Interviewer: The target is the beta chain of L-serine dehydratase from Peptoniphilus asaccharolyticus.

Target sequence: MTDYSAFEVMGPIMVGPSSSHTAGACKIANVATSIVSNNYNQVEFQLHGSFAHTFKGHGTDRALVGGILGFEPDDDRIKTSFELAKQAGLNYIFTTTNLGDNYHPNSVKIVFSYPNGEEEYVIGSSIGGGAMKIVNINGIAIEFRGEYSTILLEYPEQRGVISYVSSLLTGSEYNIESLNTKKNKLTNIVTLTVEIDKPLTESLKSAILGVERFTTAKYVEV

Starting minibinder: MSPDEAEARRLRDVLRRELRRAPRRFYDGRARRLFRRAERMLRDGGNPELALFLLRQAARYLEKAAREAR

Designer: All structures and binding outcomes here are computed predictions, not measurements.

Interviewer: The first trial is R24P, R37T and M41L. Binder Arg24 has no steady partner, Arg37 hydrogen-bonds to target Thr33 and the Ile68 backbone, and Met41 rests on target Asn38. How does the result compare with the start?

Designer: It is predicted to bind comparably, so the start stays. The binder sits differently, with Pro24 against target Glu202, Thr37 against Ala88 and Leu41 grazing Gln87. These contacts may offset those lost.

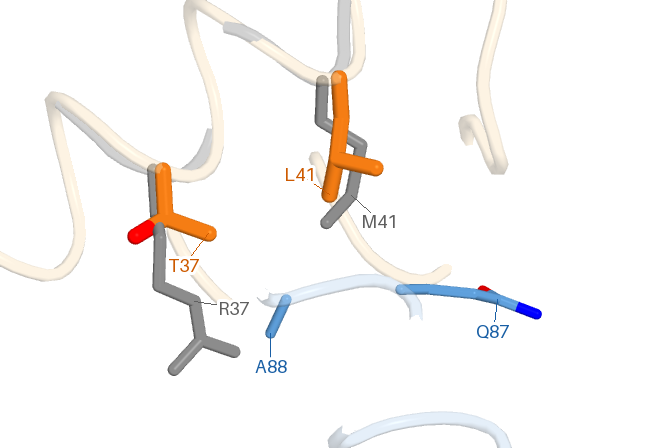
R37T and M41L near target Gln87 and Ala88, with the old binder laid onto the new pose, old side chains gray, new ones orange and target residues blue. In every panel, a dashed line is a polar contact in that particular model; the discussion ignores those that don't recur across predictions.

Interviewer: Binder Met41 touches target Asn38, Gln57 contacts Leu69, Phe71 and Arg77, and Arg60 lies near that same arginine. Would binding be better or worse after M41T, Q57T and R60Q?

Designer: Better, by prediction, making this the best design so far. Thr41 only brushes target Asn38, Thr57 lies against Phe71, and Gln60 hydrogen-bonds to Arg77. Binder Tyr61 also engages target Glu72. Replacing charge repulsion with a hydrogen bond plausibly helps, though no swap is isolated.

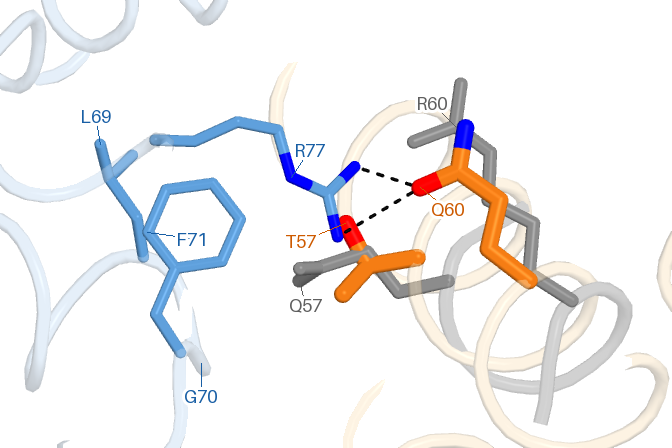
Q57T and R60Q beside target Leu69, Phe71 and Arg77.

Interviewer: Binder Arg30 leans on target Glu72 and forms a salt bridge with Asp74, while Thr41 hardly reaches Asn38. Do R30P and T41I reduce binding?

Designer: No, predicted binding increases, and both carry forward. Pro30 keeps the contact with target Glu72, and Ile41 settles against Asn38. Proline may stiffen this part of the binder's second helix, and the larger isoleucine may fit more snugly. Either could be responsible.

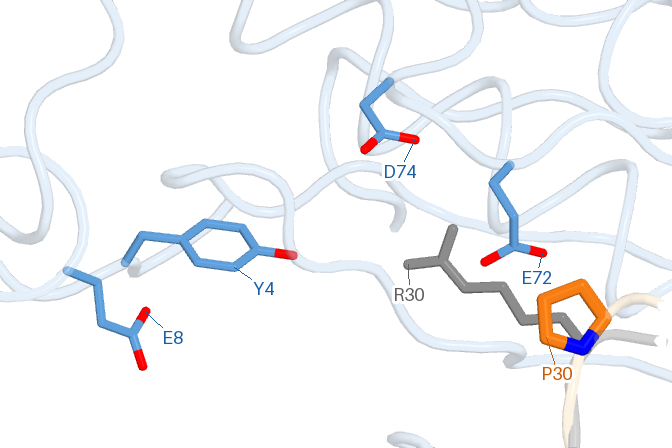
R30P with target Glu72 and Asp74.

Interviewer: Should we expect improvement from R12Y, R37M and E49R? Binder Arg12 has no lasting contact, Arg37 touches target Thr33 and hydrogen-bonds to Tyr40 and Ile68, and Glu49 skims target Ala88 and Gly89.

Designer: No, expect no meaningful change, so none is kept. Tyr12 finds no partner, Met37 grazes target Thr33 and Asn38, and Arg49 hydrogen-bonds to the target backbone at Lys86 and Gln87. Those bonds, plus new ones from binder Arg33 and Arg40, may compensate for losing Arg37.

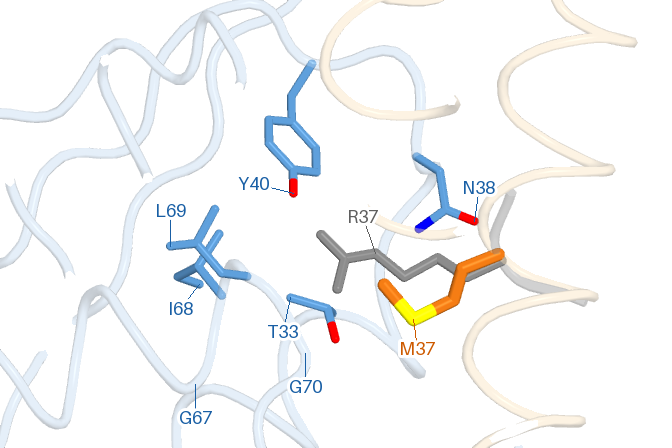
R37M near target Thr33, Asn38, Tyr40 and Ile68.

Interviewer: What would you anticipate from R37H and R40T? Binder Arg37 has those same contacts, and Arg40 lightly touches target Thr33 and Asn38.

Designer: A predicted decline, so both are dropped. His37 sits against target Thr33 and hydrogen-bonds to Asn38, which binder Thr40 also touches. Since methionine is tolerated at 37, losing that arginine alone seems an insufficient explanation. Histidine may fit poorly, or removing both long side chains may leave neither to cover for the other.

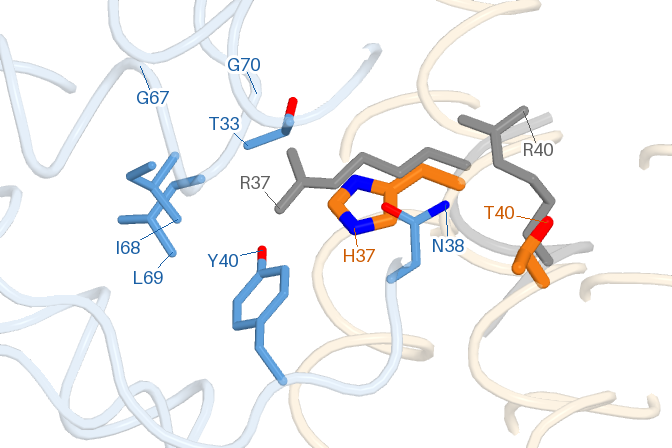
R37H and R40T near target Thr33, Asn38 and Ile68.

Interviewer: Take R37M with Y61D. Binder Arg37 still reaches target Thr33, Tyr40 and Ile68, while Tyr61 hydrogen-bonds to target Asp75 and the Glu72 backbone. How does this compare with the best design so far?

Designer: Modelled binding is comparable, and the pair is set aside. Met37 rests on target Gly70, and Asp61 forms a salt bridge with Arg77. That charge pairing and new hydrogen bonds from binder Arg33 may balance the losses.

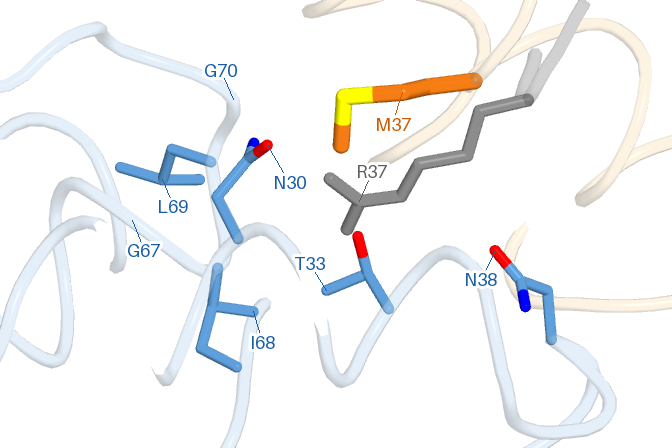
R37M beside target Thr33, Ile68 and Gly70.

Interviewer: Binder Gln60 hydrogen-bonds to target Arg77, and Tyr61 holds Glu72 and Asp75. Better or worse after Q60A and Y61D?

Designer: Worse, the prediction suggests, so neither stays. Asp61 again pairs with target Arg77, but Ala60 has no stable contact, and binder Thr57 leaves target Phe71. Because Y61D is tolerated alongside R37M, I suspect the lost glutamine bond, although the combination could be responsible.

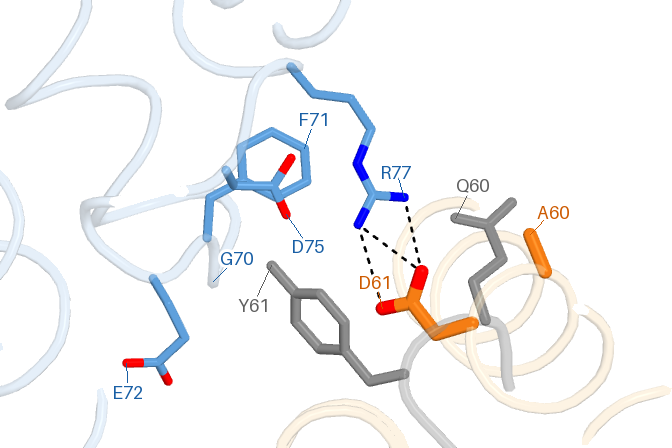
Y61D and Q60A with target Phe71, Glu72, Asp75 and Arg77.

Interviewer: Do D44E and E49R reduce binding? Binder Asp44 just brushes target Asn39, as Glu49 does Ala88 and Gly89.

Designer: No, computed binding rises slightly, and this becomes the best design so far. Glu44 hydrogen-bonds to the side chain and backbone of target Asn38. Arg49 bonds to the target backbone at Lys86 and Gln87 and lies against Ala88. Both side chains are longer, so extra reach may explain the small gain.

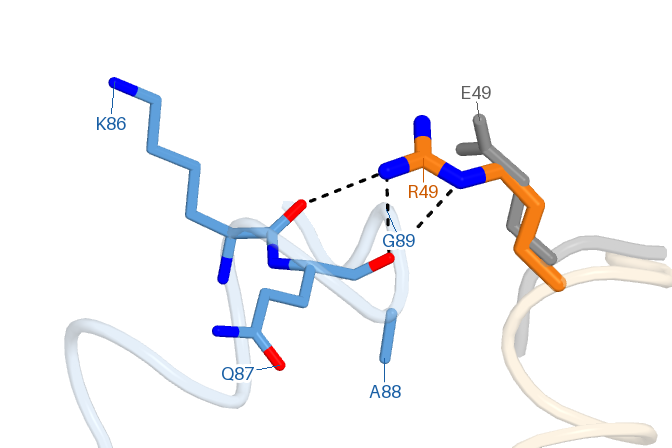
E49R beside target Lys86, Gln87, Ala88 and Gly89.

Interviewer: Should R10A, R37M and A66L improve the binder? Its Arg10 and Ala66 lack steady contacts, while Arg37 bonds to target Thr33 and Ile68.

Designer: No, expect much the same binding, and the design stays put. Ala10 and Leu66 find no partners, and Met37 only skims target Thr33, Asn38 and Ile68. Binder Arg33 and Arg40 gain bonds to target Gly70 and Asn38, perhaps cushioning the loss.

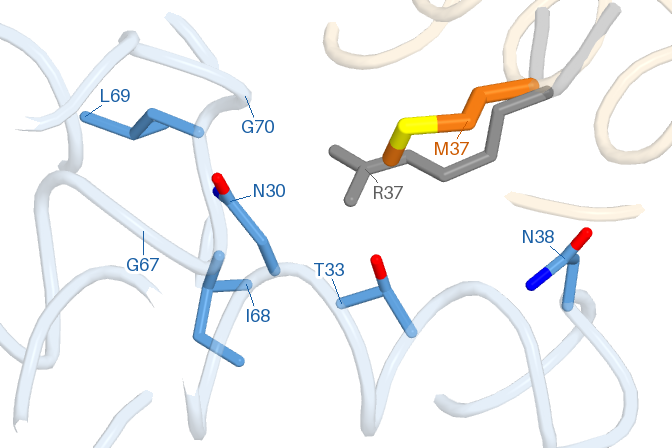
R37M with target Thr33, Asn38 and Ile68.

Interviewer: What do you anticipate for A6R with R37M? Binder Ala6 has no regular partner, and Arg37 again holds target Thr33 and Ile68.

Designer: Essentially no predicted change, and neither is adopted. Arg6 makes no steady contact, like the other positions tried in the first helix. Met37 touches the target only lightly, and the binder's neighbouring arginines again appear to compensate.

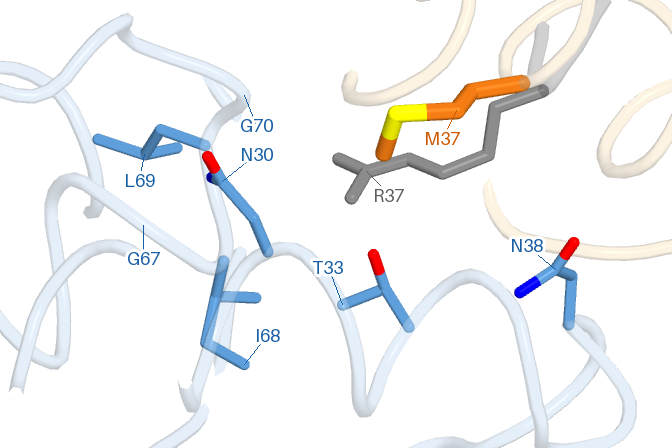
R37M among target Asn30, Thr33, Asn38 and Ile68.

Interviewer: How does binding compare following R37M, R49Q and Y61D? Binder Arg37 bonds to target Thr33 and Ile68, Arg49 to Lys86 and Gln87, and Tyr61 to Glu72 and Asp75.

Designer: It is predicted to be similar, so nothing carries forward. Met37 meets target Gly70, and Asp61 pairs with Arg77. Gln49 keeps the backbone bond to target Gln87 and lies along Ala88 and Gly89, suggesting that a neutral hydrogen-bond donor can serve here.

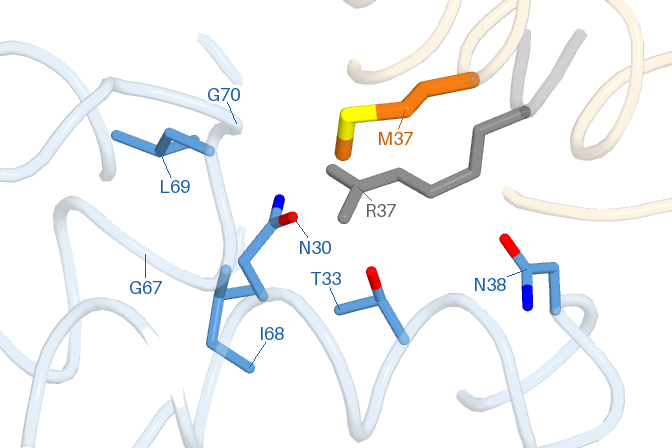
R37M near target Thr33, Ile68 and Gly70.

Interviewer: Binder Leu34 sits on target Gly70, and Asn47, in the binder's loop, hydrogen-bonds to the target backbone at Ala88 and Gly89. Would L34H and N47H be better or worse?

Designer: Far worse, by prediction, and both are discarded. His34 still touches target Gly70 and adds a backbone bond. His47 keeps the bond to target Gly89 but loses the one to Ala88, and binder Arg37, Arg40 and Leu54 lose contacts too. Rigid rings may fit badly so close to the target backbone, but I cannot separate the two swaps.

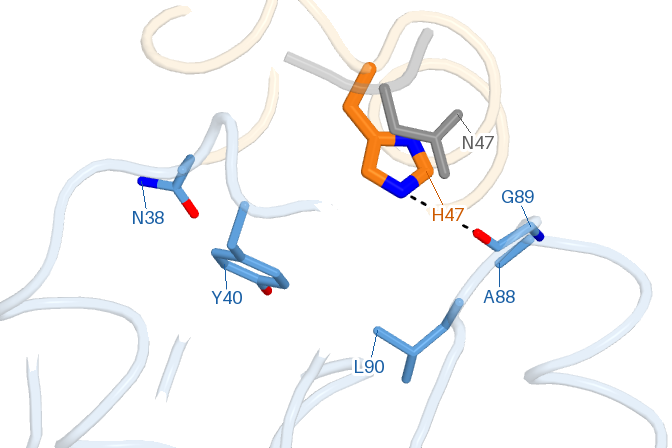
N47H beside target Ala88, Gly89 and Leu90.

Interviewer: Binder Pro30 touches target Glu72, and Phe53, in the third helix, nestles among target Leu69, Phe71, Leu84 and Ala88. Do P30N and F53V reduce binding?

Designer: Yes, predicted binding falls sharply, so neither is kept. Asn30 still touches target Glu72, but Val53 reaches only Gln87 and Ala88. Valine is probably too short for that hydrophobic patch, though losing the proline may contribute.

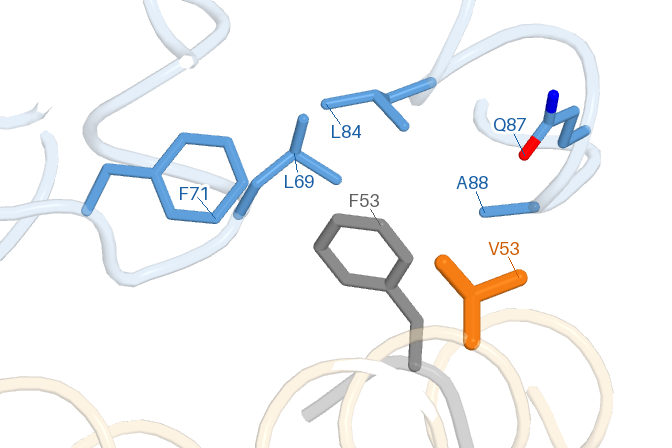
F53V among target Leu69, Phe71, Leu84, Gln87 and Ala88.

Interviewer: Should we expect improvement from F53L and L54D? Binder Phe53 covers that patch, and Leu54 touches target Leu69.

Designer: No, expect no real change, and the best design so far stands. Leu53 lies against target Leu69, which Asp54 scarcely reaches. Unlike valine, leucine retains some hold on Leu69, and new bonds from binder Arg37 to target Leu69 and from Thr57 to Arg77 may help. The contacts don't fully explain why losing so much packing is tolerated.

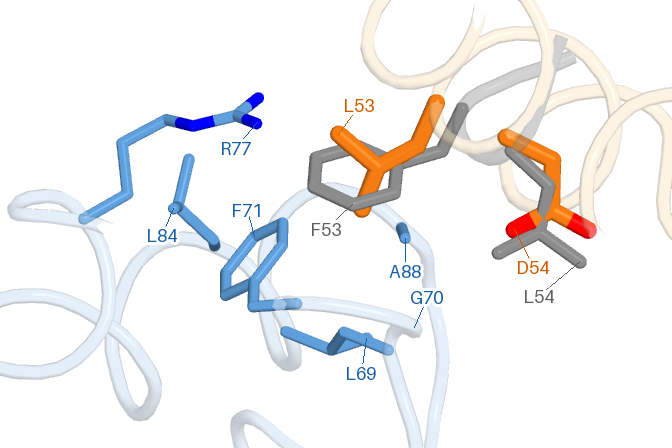
F53L and L54D near target Leu69, Phe71, Leu84 and Ala88.

Interviewer: Binder Glu44 bonds to target Asn38, and Arg49 to the Lys86 and Gln87 backbone. What would you anticipate from E44D and R49H?

Designer: Essentially unchanged binding in the prediction, so both are left behind. Asp44 has no steady contact, and His49 simply rests on target Ala88. Binder Arg37 picks up target Asn38. The lost bonds seem to be worth little, consistent with the slight gain when they appear.

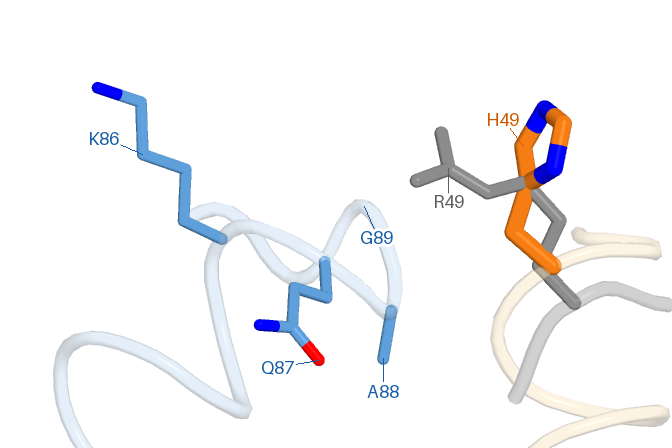
R49H beside target Lys86, Gln87 and Ala88.

Interviewer: With Glu44 and Arg49 in place, how does the binder compare following R37M and Y61D? Its Arg37 holds target Thr33 and Ile68, and Tyr61 holds Glu72 and Asp75.

Designer: It is again predicted to bind comparably, and the swaps are not kept. Met37 lies on target Gly70, Asp61 pairs with Arg77, and binder Arg33 and Arg40 gain hydrogen bonds. One set of contacts apparently substitutes for another.

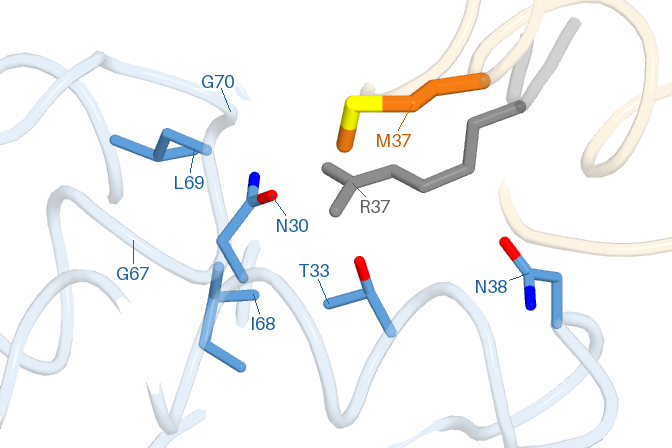
R37M with target Asn30, Thr33, Ile68 and Gly70.

Interviewer: Which design is best overall?

Designer: The one from the eighth trial, which carries R30P, M41I, D44E, E49R, Q57T and R60Q relative to the start and is predicted to bind far better than it.

Final sequence: MSPDEAEARRLRDVLRRELRRAPRRFYDGPARRLFRRAERILREGGNPRLALFLLRTAAQYLEKAAREAR

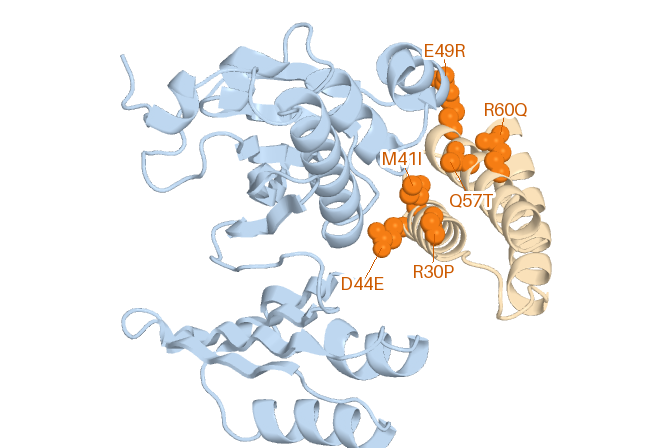
The whole final complex, with the target pale blue, the binder pale orange and side chains that differ from the start as orange spheres.

Interviewer: What does this target want from a binder?

Designer: The swaps come in groups, so individual roles are inferences. The predictions favor a sizeable hydrophobic residue at binder position 53, facing target Leu69, Phe71 and Leu84. They also favor keeping binder Leu34 against target Gly70, and Asn47 bonded to the target backbone at Ala88 and Gly89.

Near target Arg77, they favor a neutral hydrogen-bonding residue such as binder Gln60, alongside Thr57. Binder Pro30 and Ile41 are favored together, against target Glu72 and Asn38. Long polar side chains at binder positions 44 and 49 add a little, while 37 accepts arginine or methionine, and 61 accepts tyrosine or, alongside Met37 and Gln60, aspartate.

The predictions argue against placing positive charge beside target Arg77, and against pairing R37H with R40T or Q60A with Y61D. They most strongly disfavor L34H with N47H, and P30N with F53V.